Interviewer: The target is an SGNH/GDSL hydrolase family protein from Acinetobacter baumannii, possibly just one domain of it. Its sequence is: GKATLNDLDRTLTLEAARWAFWTLKKNFPNAVCFYANPLQRASADSTELAPLVDGLSKMALRYGFTLIDQHHECGIIRDLETGSQHLYLTDGLHPNTAGRILQANYIVSKVVSRMTF

The starting design is a 71-residue minibinder: RFKDDFEDYLDRLFDDIYNQLKKQGNDKKAKKFKKLYKRFKKQFGDLDFSEEDYDALIFIVIFVLLRDRRR

Computed backbone of the complex, before any changes:
Amino acid sequence: GKATLNDLDRTLTLEAARWAFWTLKKNFPNAVCFYANPLQRASADSTELAPLVDGLSKMALRYGFTLIDQHHECGIIRDLETGSQHLYLTDGLHPNTAGRILQANYIVSKVVSRMTF
Amino acid sequence: RFKDDFEDYLDRLFDDIYNQLKKQGNDKKAKKFKKLYKRFKKQFGDLDFSEEDYDALIFIVIFVLLRDRRR
Repeated sequence: GKATLNDLDRTLTLEAARWAFWTLKKNFPNAVCFYANPLQRASADSTELAPLVDGLSKMALRYGFTLIDQHHECGIIRDLETGSQHLYLTDGLHPNTAGRILQANYIVSKVVSRMTF
Repeated sequence: RFKDDFEDYLDRLFDDIYNQLKKQGNDKKAKKFKKLYKRFKKQFGDLDFSEEDYDALIFIVIFVLLRDRRR
């Protein structure tokens, strides 16, 4: 079932993430690994997201992942998506066309610098 | 089921990134990214992640890996 993030089960989520980061580094030791943290959101769980994002991002850095900090840096801001303000998130959660372009442009800027081939 | 949801999310994000690389005139990087993503997705699917792991991963965006094949 969908158990771990219906509310503030941050300990289980952080341990699952630690396992995943470790497993990926173990299995792909010669790859450049990226972690893109969650976008800001205005949905019902939005006020609990920031502490989880912080913990996940620190965990990814612990295991040598390149952090794509879209939560803070891509330009989608929770305070501008609440109420009648829907610049980038149609329902306070899912990016609309403009939001997907903004997100992708940010991610590409981070990924391209590490595609040394 | 959570594995499928995670893979669907990654596929949509990949499409967005691929399309953005193409729009920027980075066709060579777009093609390379597509090749590496397909390789990553196949190899990721072989890892022994439980359904609980995938449940956590759907809220944790772990992104495409660029694999360097050194000898």

Where does it sit?

Designer: Across a largely hydrophobic surface. The binder's first helix lies against the target helix bearing I107 and V108, its middle reaches target W19, L24 and F28, and its short strand pairs with the target strand at F34. Nothing here is measured in a lab: the structures are predicted, and each effect is judged from how a model rates the interface.

Interviewer: Take the binder mutations Y9->Q + A56->I. How does that variant fare?

Designer: Predicted affinity decreases from the starting design, our baseline. In helix 1, Y9 grazes target Q103, while glutamine finds no lasting partner. In helix 3, isoleucine reaches target T13 and A16, where alanine only brushes A16. That added packing doesn't explain the loss, and neither mutation is isolated.

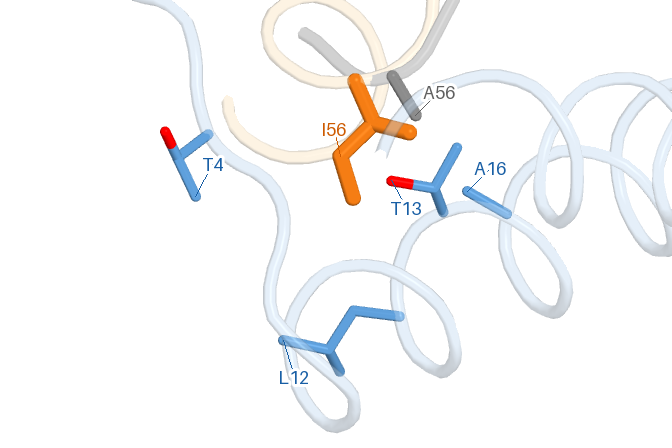
A56->I near target T13 and A16, with the old side chain gray, the new one orange and target residues blue. In every panel, a dashed line is a polar contact in that particular model; the text follows the consensus of the predictions, so the two can differ.

Interviewer: What about L13->Y, in helix 1?

Designer: Computed binding is essentially unchanged, so the baseline stays. Tyrosine keeps leucine's contact with target I107 and adds hydrogen bonds to Q70 and Q103. Such bonds may only repay the cost of taking polar groups out of water.

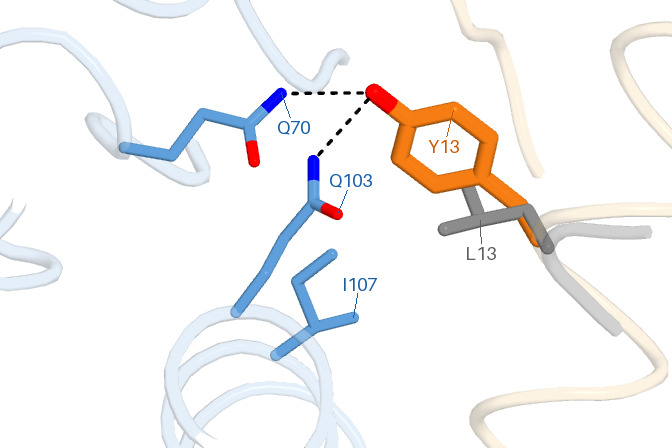
L13->Y beside target Q70, Q103 and I107.

Interviewer: And F49->I, in the loop before helix 3?

Designer: A large predicted loss. Phenylalanine rests against target W19, A20 and T23, and with isoleucine the model cannot place the binder reliably. A smaller, branched side chain probably cannot cover that patch as a flat ring does.

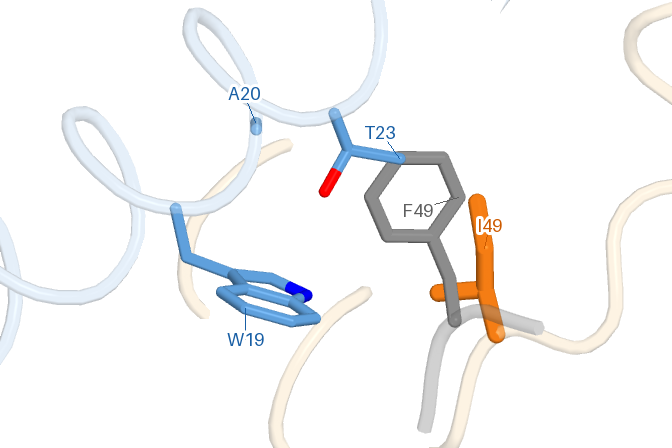
F49->I, laid onto the earlier pose, by target W19, A20 and T23.

Interviewer: How does L57->F + R67->P do?

Designer: It comes out ahead in the prediction and becomes the baseline. Leucine in helix 3 hardly reaches target A20, whereas phenylalanine lies on A16 and A20, whose small side chains leave room for a ring. Proline, just past the strand, keeps arginine's contact with target A31 and adds N30. Binder L65 also gains target M115. Either mutation could be responsible.

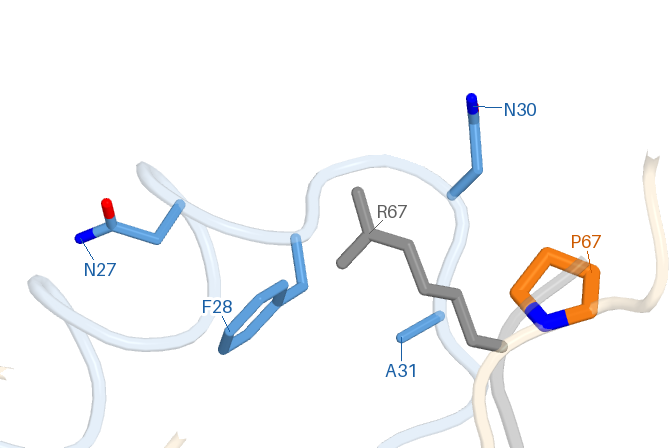
R67->P near target N27, F28, N30 and A31.

Interviewer: What happens with K29->L + F33->M + D53->E + I60->K?

Designer: Computed binding goes down sharply. In helix 2, position 29 trades target F117 for a faint touch on V112, and position 33 keeps V111 but loses M115. Glutamate in helix 3 fits closer to target A16 and W19. Lysine at loop position 60 keeps target Y35 and L56 but loses A17. A charge in that hydrophobic spot is a plausible culprit, though not an isolated one.

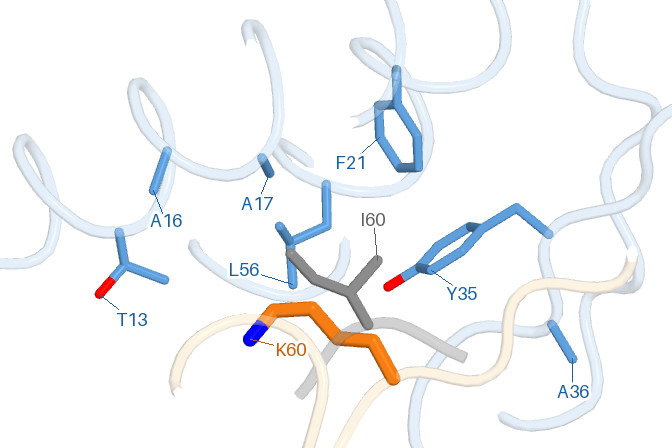
I60->K among target A17, F21, Y35 and L56.

Interviewer: And D16->N + Q20->E + K32->F + F59->M?

Designer: It scores far below the baseline, with no dependable pose. In the baseline, D16 forms a salt bridge with target R100, Q20 hydrogen-bonds to target N105, K32 lies on target F117, and F59 meets target A3, L5 and L52. Without a trustworthy structure, I can't say which change matters.

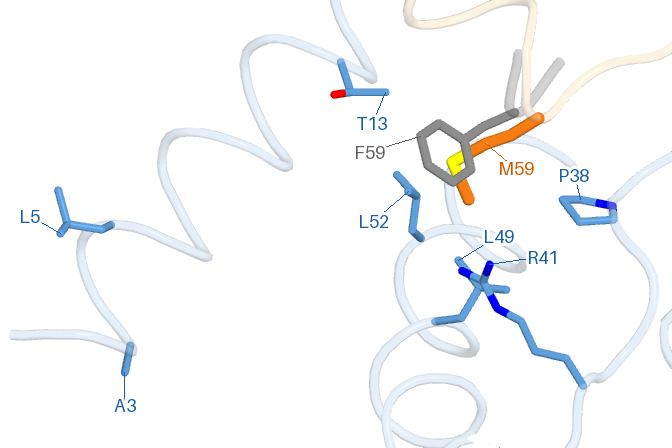
F59->M near target A3, L5 and L52.

Interviewer: What does V64->A do in the strand?

Designer: Predicted affinity increases, making this the new baseline. Valine touches target L24 and C33, and alanine only C33. However, binder F49 now reaches target L24, and binder L47 shifts from target T23 to F28. Removing bulk may let the neighbours settle better.

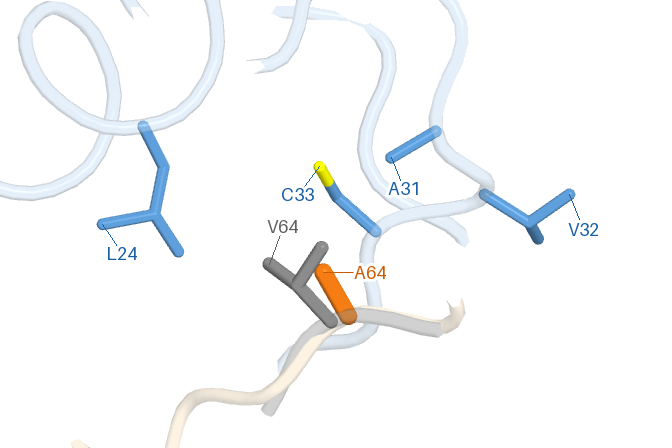
V64->A beside target L24 and C33.

Interviewer: How about L13->F + P67->N?

Designer: That is a predicted loss. Phenylalanine keeps target I107 and adds A36, while neither proline nor asparagine holds a steady contact here. Binder F49 loses target L24, and binder I60 loses target F21. Tyrosine was tolerated at 13, so I suspect the loss of proline's rigidity, but that is an inference.

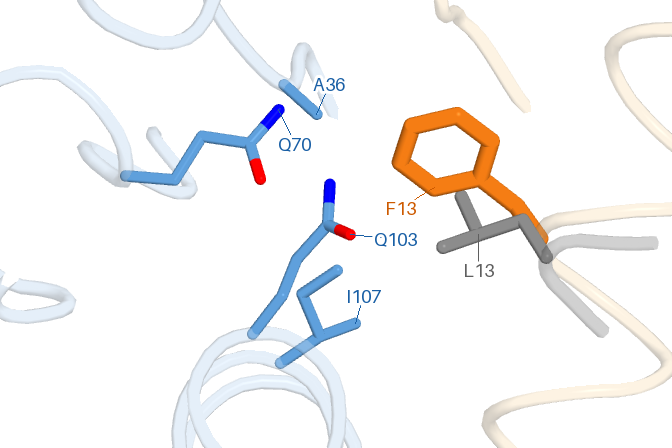
L13->F near target A36 and I107.

Interviewer: And N26->R + F59->K?

Designer: Computed binding goes up, and both mutations carry forward. In the loop after helix 1, arginine reaches target V112, where asparagine has no regular partner. Lysine at the end of helix 3 gives up phenylalanine's contacts with target L5, P38, L49 and Y35. Binder K32 gains a hydrogen bond to the backbone of target F117, while binder D16 loses its salt bridge. With so much surrendered, the contacts only partly explain the gain.

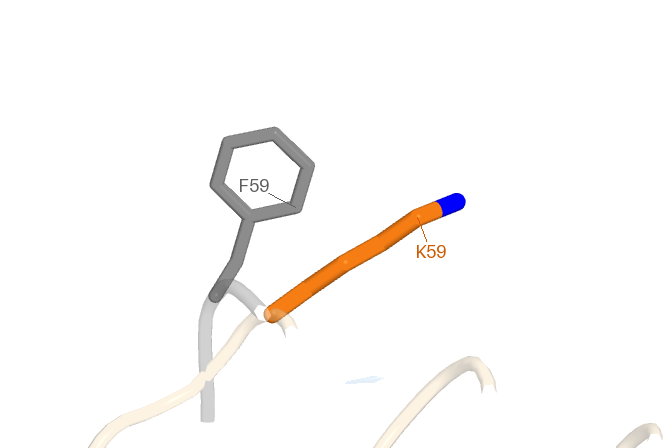
F59->K, with the old binder laid onto the new pose and no target residue close enough to draw.

Interviewer: What of L47->V + F57->Y?

Designer: It comes out behind in the prediction. Valine in the loop keeps leucine's contacts with target N27 and F28. Tyrosine stays on target A20 and hydrogen-bonds to T23, but leaves W19, and binder A56 loses that tryptophan too. The new polar bond may be a poor trade for hydrophobic packing.

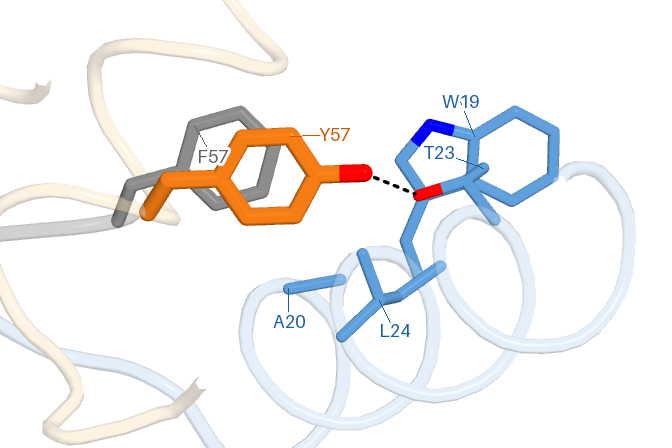
F57->Y beside target W19, A20, T23 and L24.

Interviewer: And F63->V, in the strand?

Designer: Predicted affinity decreases greatly. Phenylalanine sits against target F34, I68 and V111, while its backbone pairs with F34. Valine retains none of this, pairing included. Although valine generally suits strands, the large ring appears to be what seats this one.

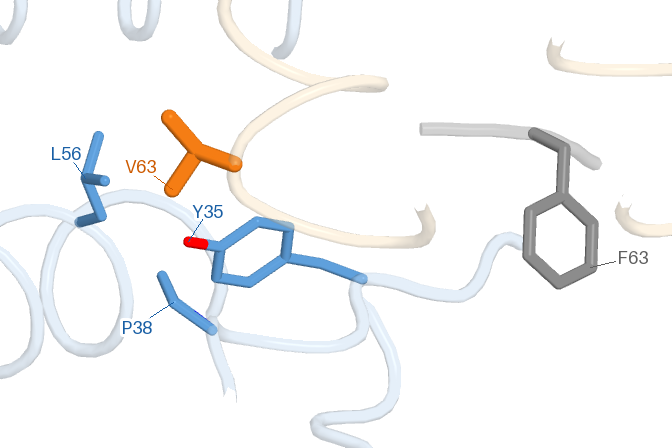
F63->V, with the old binder laid onto the new pose, near target Y35, P38 and L56.

Interviewer: What about D16->M + Q20->H + L21->M + D53->E?

Designer: A predicted gain, so all four enter the baseline. Aspartate at 16 has no steady partner by now, whereas methionine lies on target A104 and I107. Histidine preserves glutamine's contacts with target A104 and V108 and its hydrogen bond to N105. Position 21 stays on target V108, and 53 on target W19. The added hydrophobic cover at 16 is a likely contributor, though it isn't tested alone.

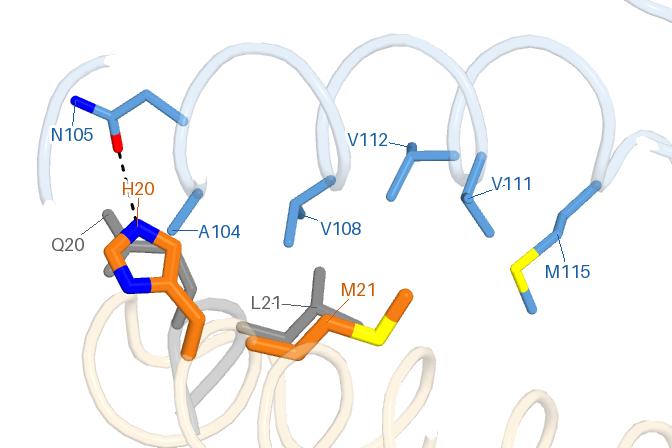
Q20->H + L21->M along target A104, N105 and V108.

Interviewer: How does K29->M + L36->F + F49->T + V61->Y compare?

Designer: It scores below the baseline. Methionine touches target V112 and M115 but cannot make lysine's hydrogen bond to the M115 backbone. Position 36 stays on target F117. Threonine merely grazes target W19 and loses T23, which fits the earlier hint that 49 needs its ring. Tyrosine, just before the strand, keeps the backbone bond to target A36 but swaps side-chain contacts with T4 and A36 for K2.

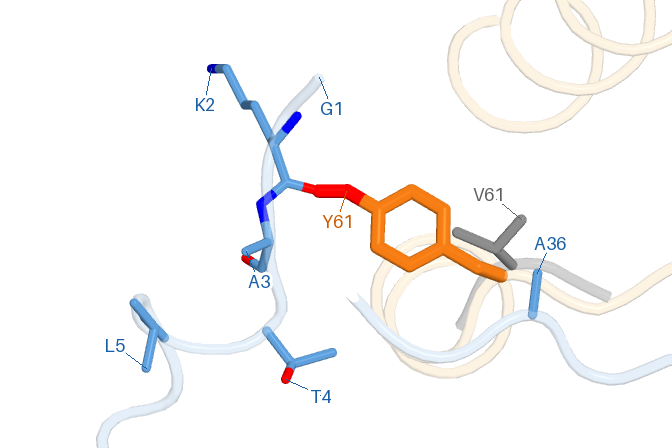
V61->Y near target K2, A3, T4 and A36.

Interviewer: And K32->L + V61->G?

Designer: Predicted affinity holds about level, and the baseline stays. Leucine covers target M115 and F117 as lysine does, suggesting that lysine's hydrocarbon stem does the work there. Glycine gives up valine's packing on target A3, T4 and A36 but keeps the backbone bond to A36, which may matter more.

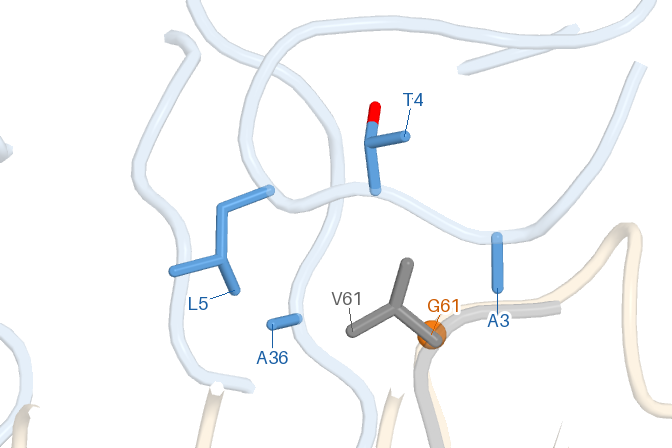
V61->G beside target A3, T4, L5 and A36.

Interviewer: What happens with M21->Q + F57->Y?

Designer: Computed binding goes down a long way. Glutamine puts a polar amide against hydrophobic target V108 and V112, where methionine meets V108. Tyrosine keeps target W19 and A20 and hydrogen-bonds to the backbone of A20 and L24, but loses phenylalanine's packing on T23 and L24. Binder Q24 also loses its bond to target N105. Both variants containing Y57 fall behind, though each has another mutation.

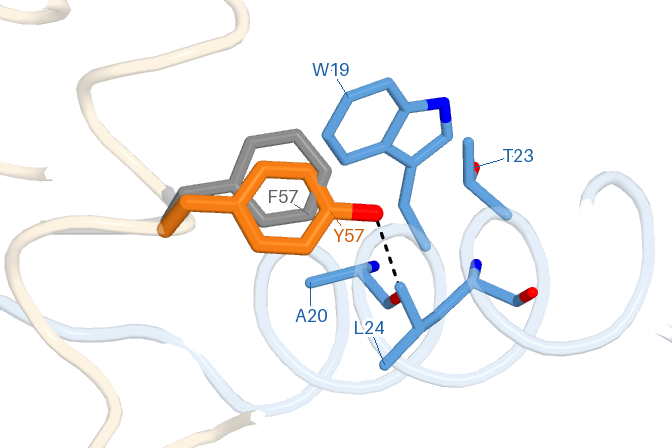
F57->Y against target W19, A20, T23 and L24.

Interviewer: And L36->E + K59->M?

Designer: The predicted loss is large. Leucine in helix 2 rests on target F117, and charged glutamate, a poor match for that ring, loses the contact. In this baseline, K59 lies along target D9 and L12 and hydrogen-bonds to T11, while methionine holds none of these. Either change could hurt.

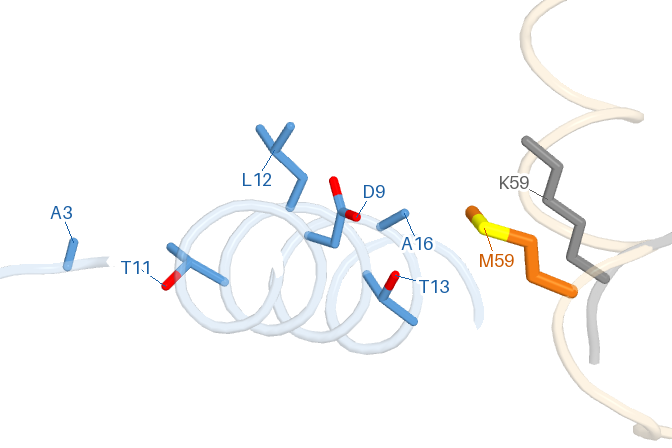
K59->M near target D9, T11 and L12.

Interviewer: How about K59->N + L65->I?

Designer: It comes out far behind in the prediction. Asparagine touches target R10 and L12 but loses D9 and the bond to T11. Isoleucine in the strand keeps the backbone pairing with target V32 and contacts with F34 and M115, but misses F117. Lysine's length and leucine's branching may each fit better.

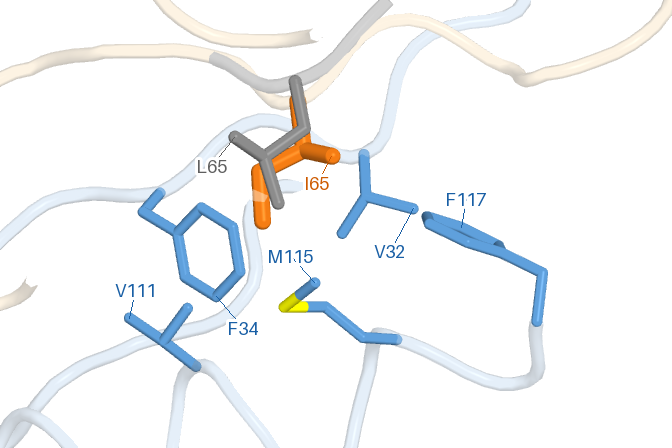
L65->I among target V32, F34, M115 and F117.

Interviewer: What of K32->L + F57->L + L65->I + L66->Y?

Designer: Predicted affinity decreases steeply, and the pose shifts. L32 keeps target M115 but not F117. L57 keeps target W19 and A20 but not T23 or L24. I65 loses the pairing with target V32 and touches only F117, and position 66 moves from target F28 and A31 to N30. Since L32 was tolerated in another variant, the other three are likelier causes.

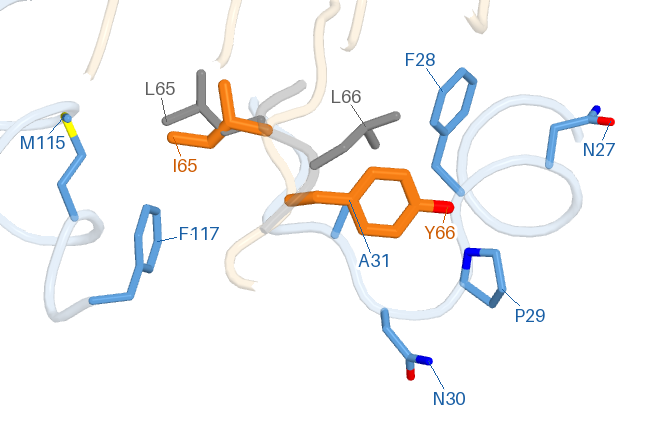
L65->I + L66->Y near target F28, N30, A31, M115 and F117.

Interviewer: And Y9->D + Q24->M, both in helix 1?

Designer: It scores well below the baseline by a wide margin, and no reliable pose emerges. Y9 only skims target A3, T4 and L5, while Q24 makes a hydrogen bond to target N105 that methionine cannot replace. Tyrosine might also support the binder's own fold, but the contacts don't settle the cause.

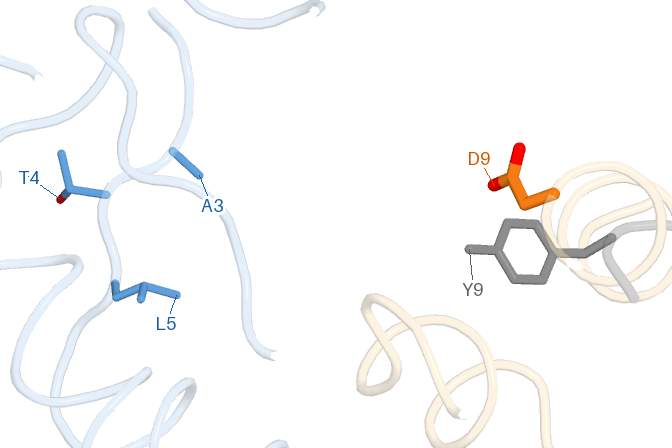
Y9->D near target A3, T4 and L5.

Interviewer: Which design is best overall?

Designer: The one carrying L57->F + R67->P + V64->A + N26->R + F59->K + D16->M + Q20->H + L21->M + D53->E. Its predicted affinity is far above the start's, and its interface is modelled with confidence. Its sequence is: RFKDDFEDYLDRLFDMIYNHMKKQGRDKKAKKFKKLYKRFKKQFGDLDFSEEEYDAFIKIVIFALLPDRRR

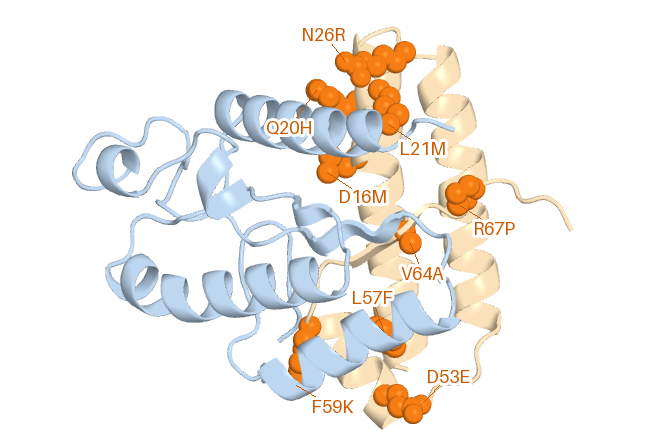
The final complex, with the target pale blue, the binder pale orange and side chains that differ from the start as orange spheres.

Interviewer: So what does this target want from a binder?

Designer: The predictions favor a paired strand flanked by hydrophobic packing. Binder positions 61, 63 and 65 make backbone bonds to target A36, F34 and V32. The clearest single-mutation evidence supports phenylalanine at 63, small alanine at 64, and phenylalanine at 49 against target W19 and T23.

Combined mutations suggest, less firmly, phenylalanine at 57, isoleucine at 60, leucine at 36 and 65, and proline at 67. They also favor methionines at 16 and 21 over target I107 and V108, hydrogen-bonding side chains at 20 and 24 for target N105, and lysine at 59 near target D9 and T11.

The predictions argue against shrinking the rings at 49 and 63, and probably against charges at 36 and 60 or polar groups at 21 and 57. Extra hydrogen bonds alone bring no reliable predicted gain.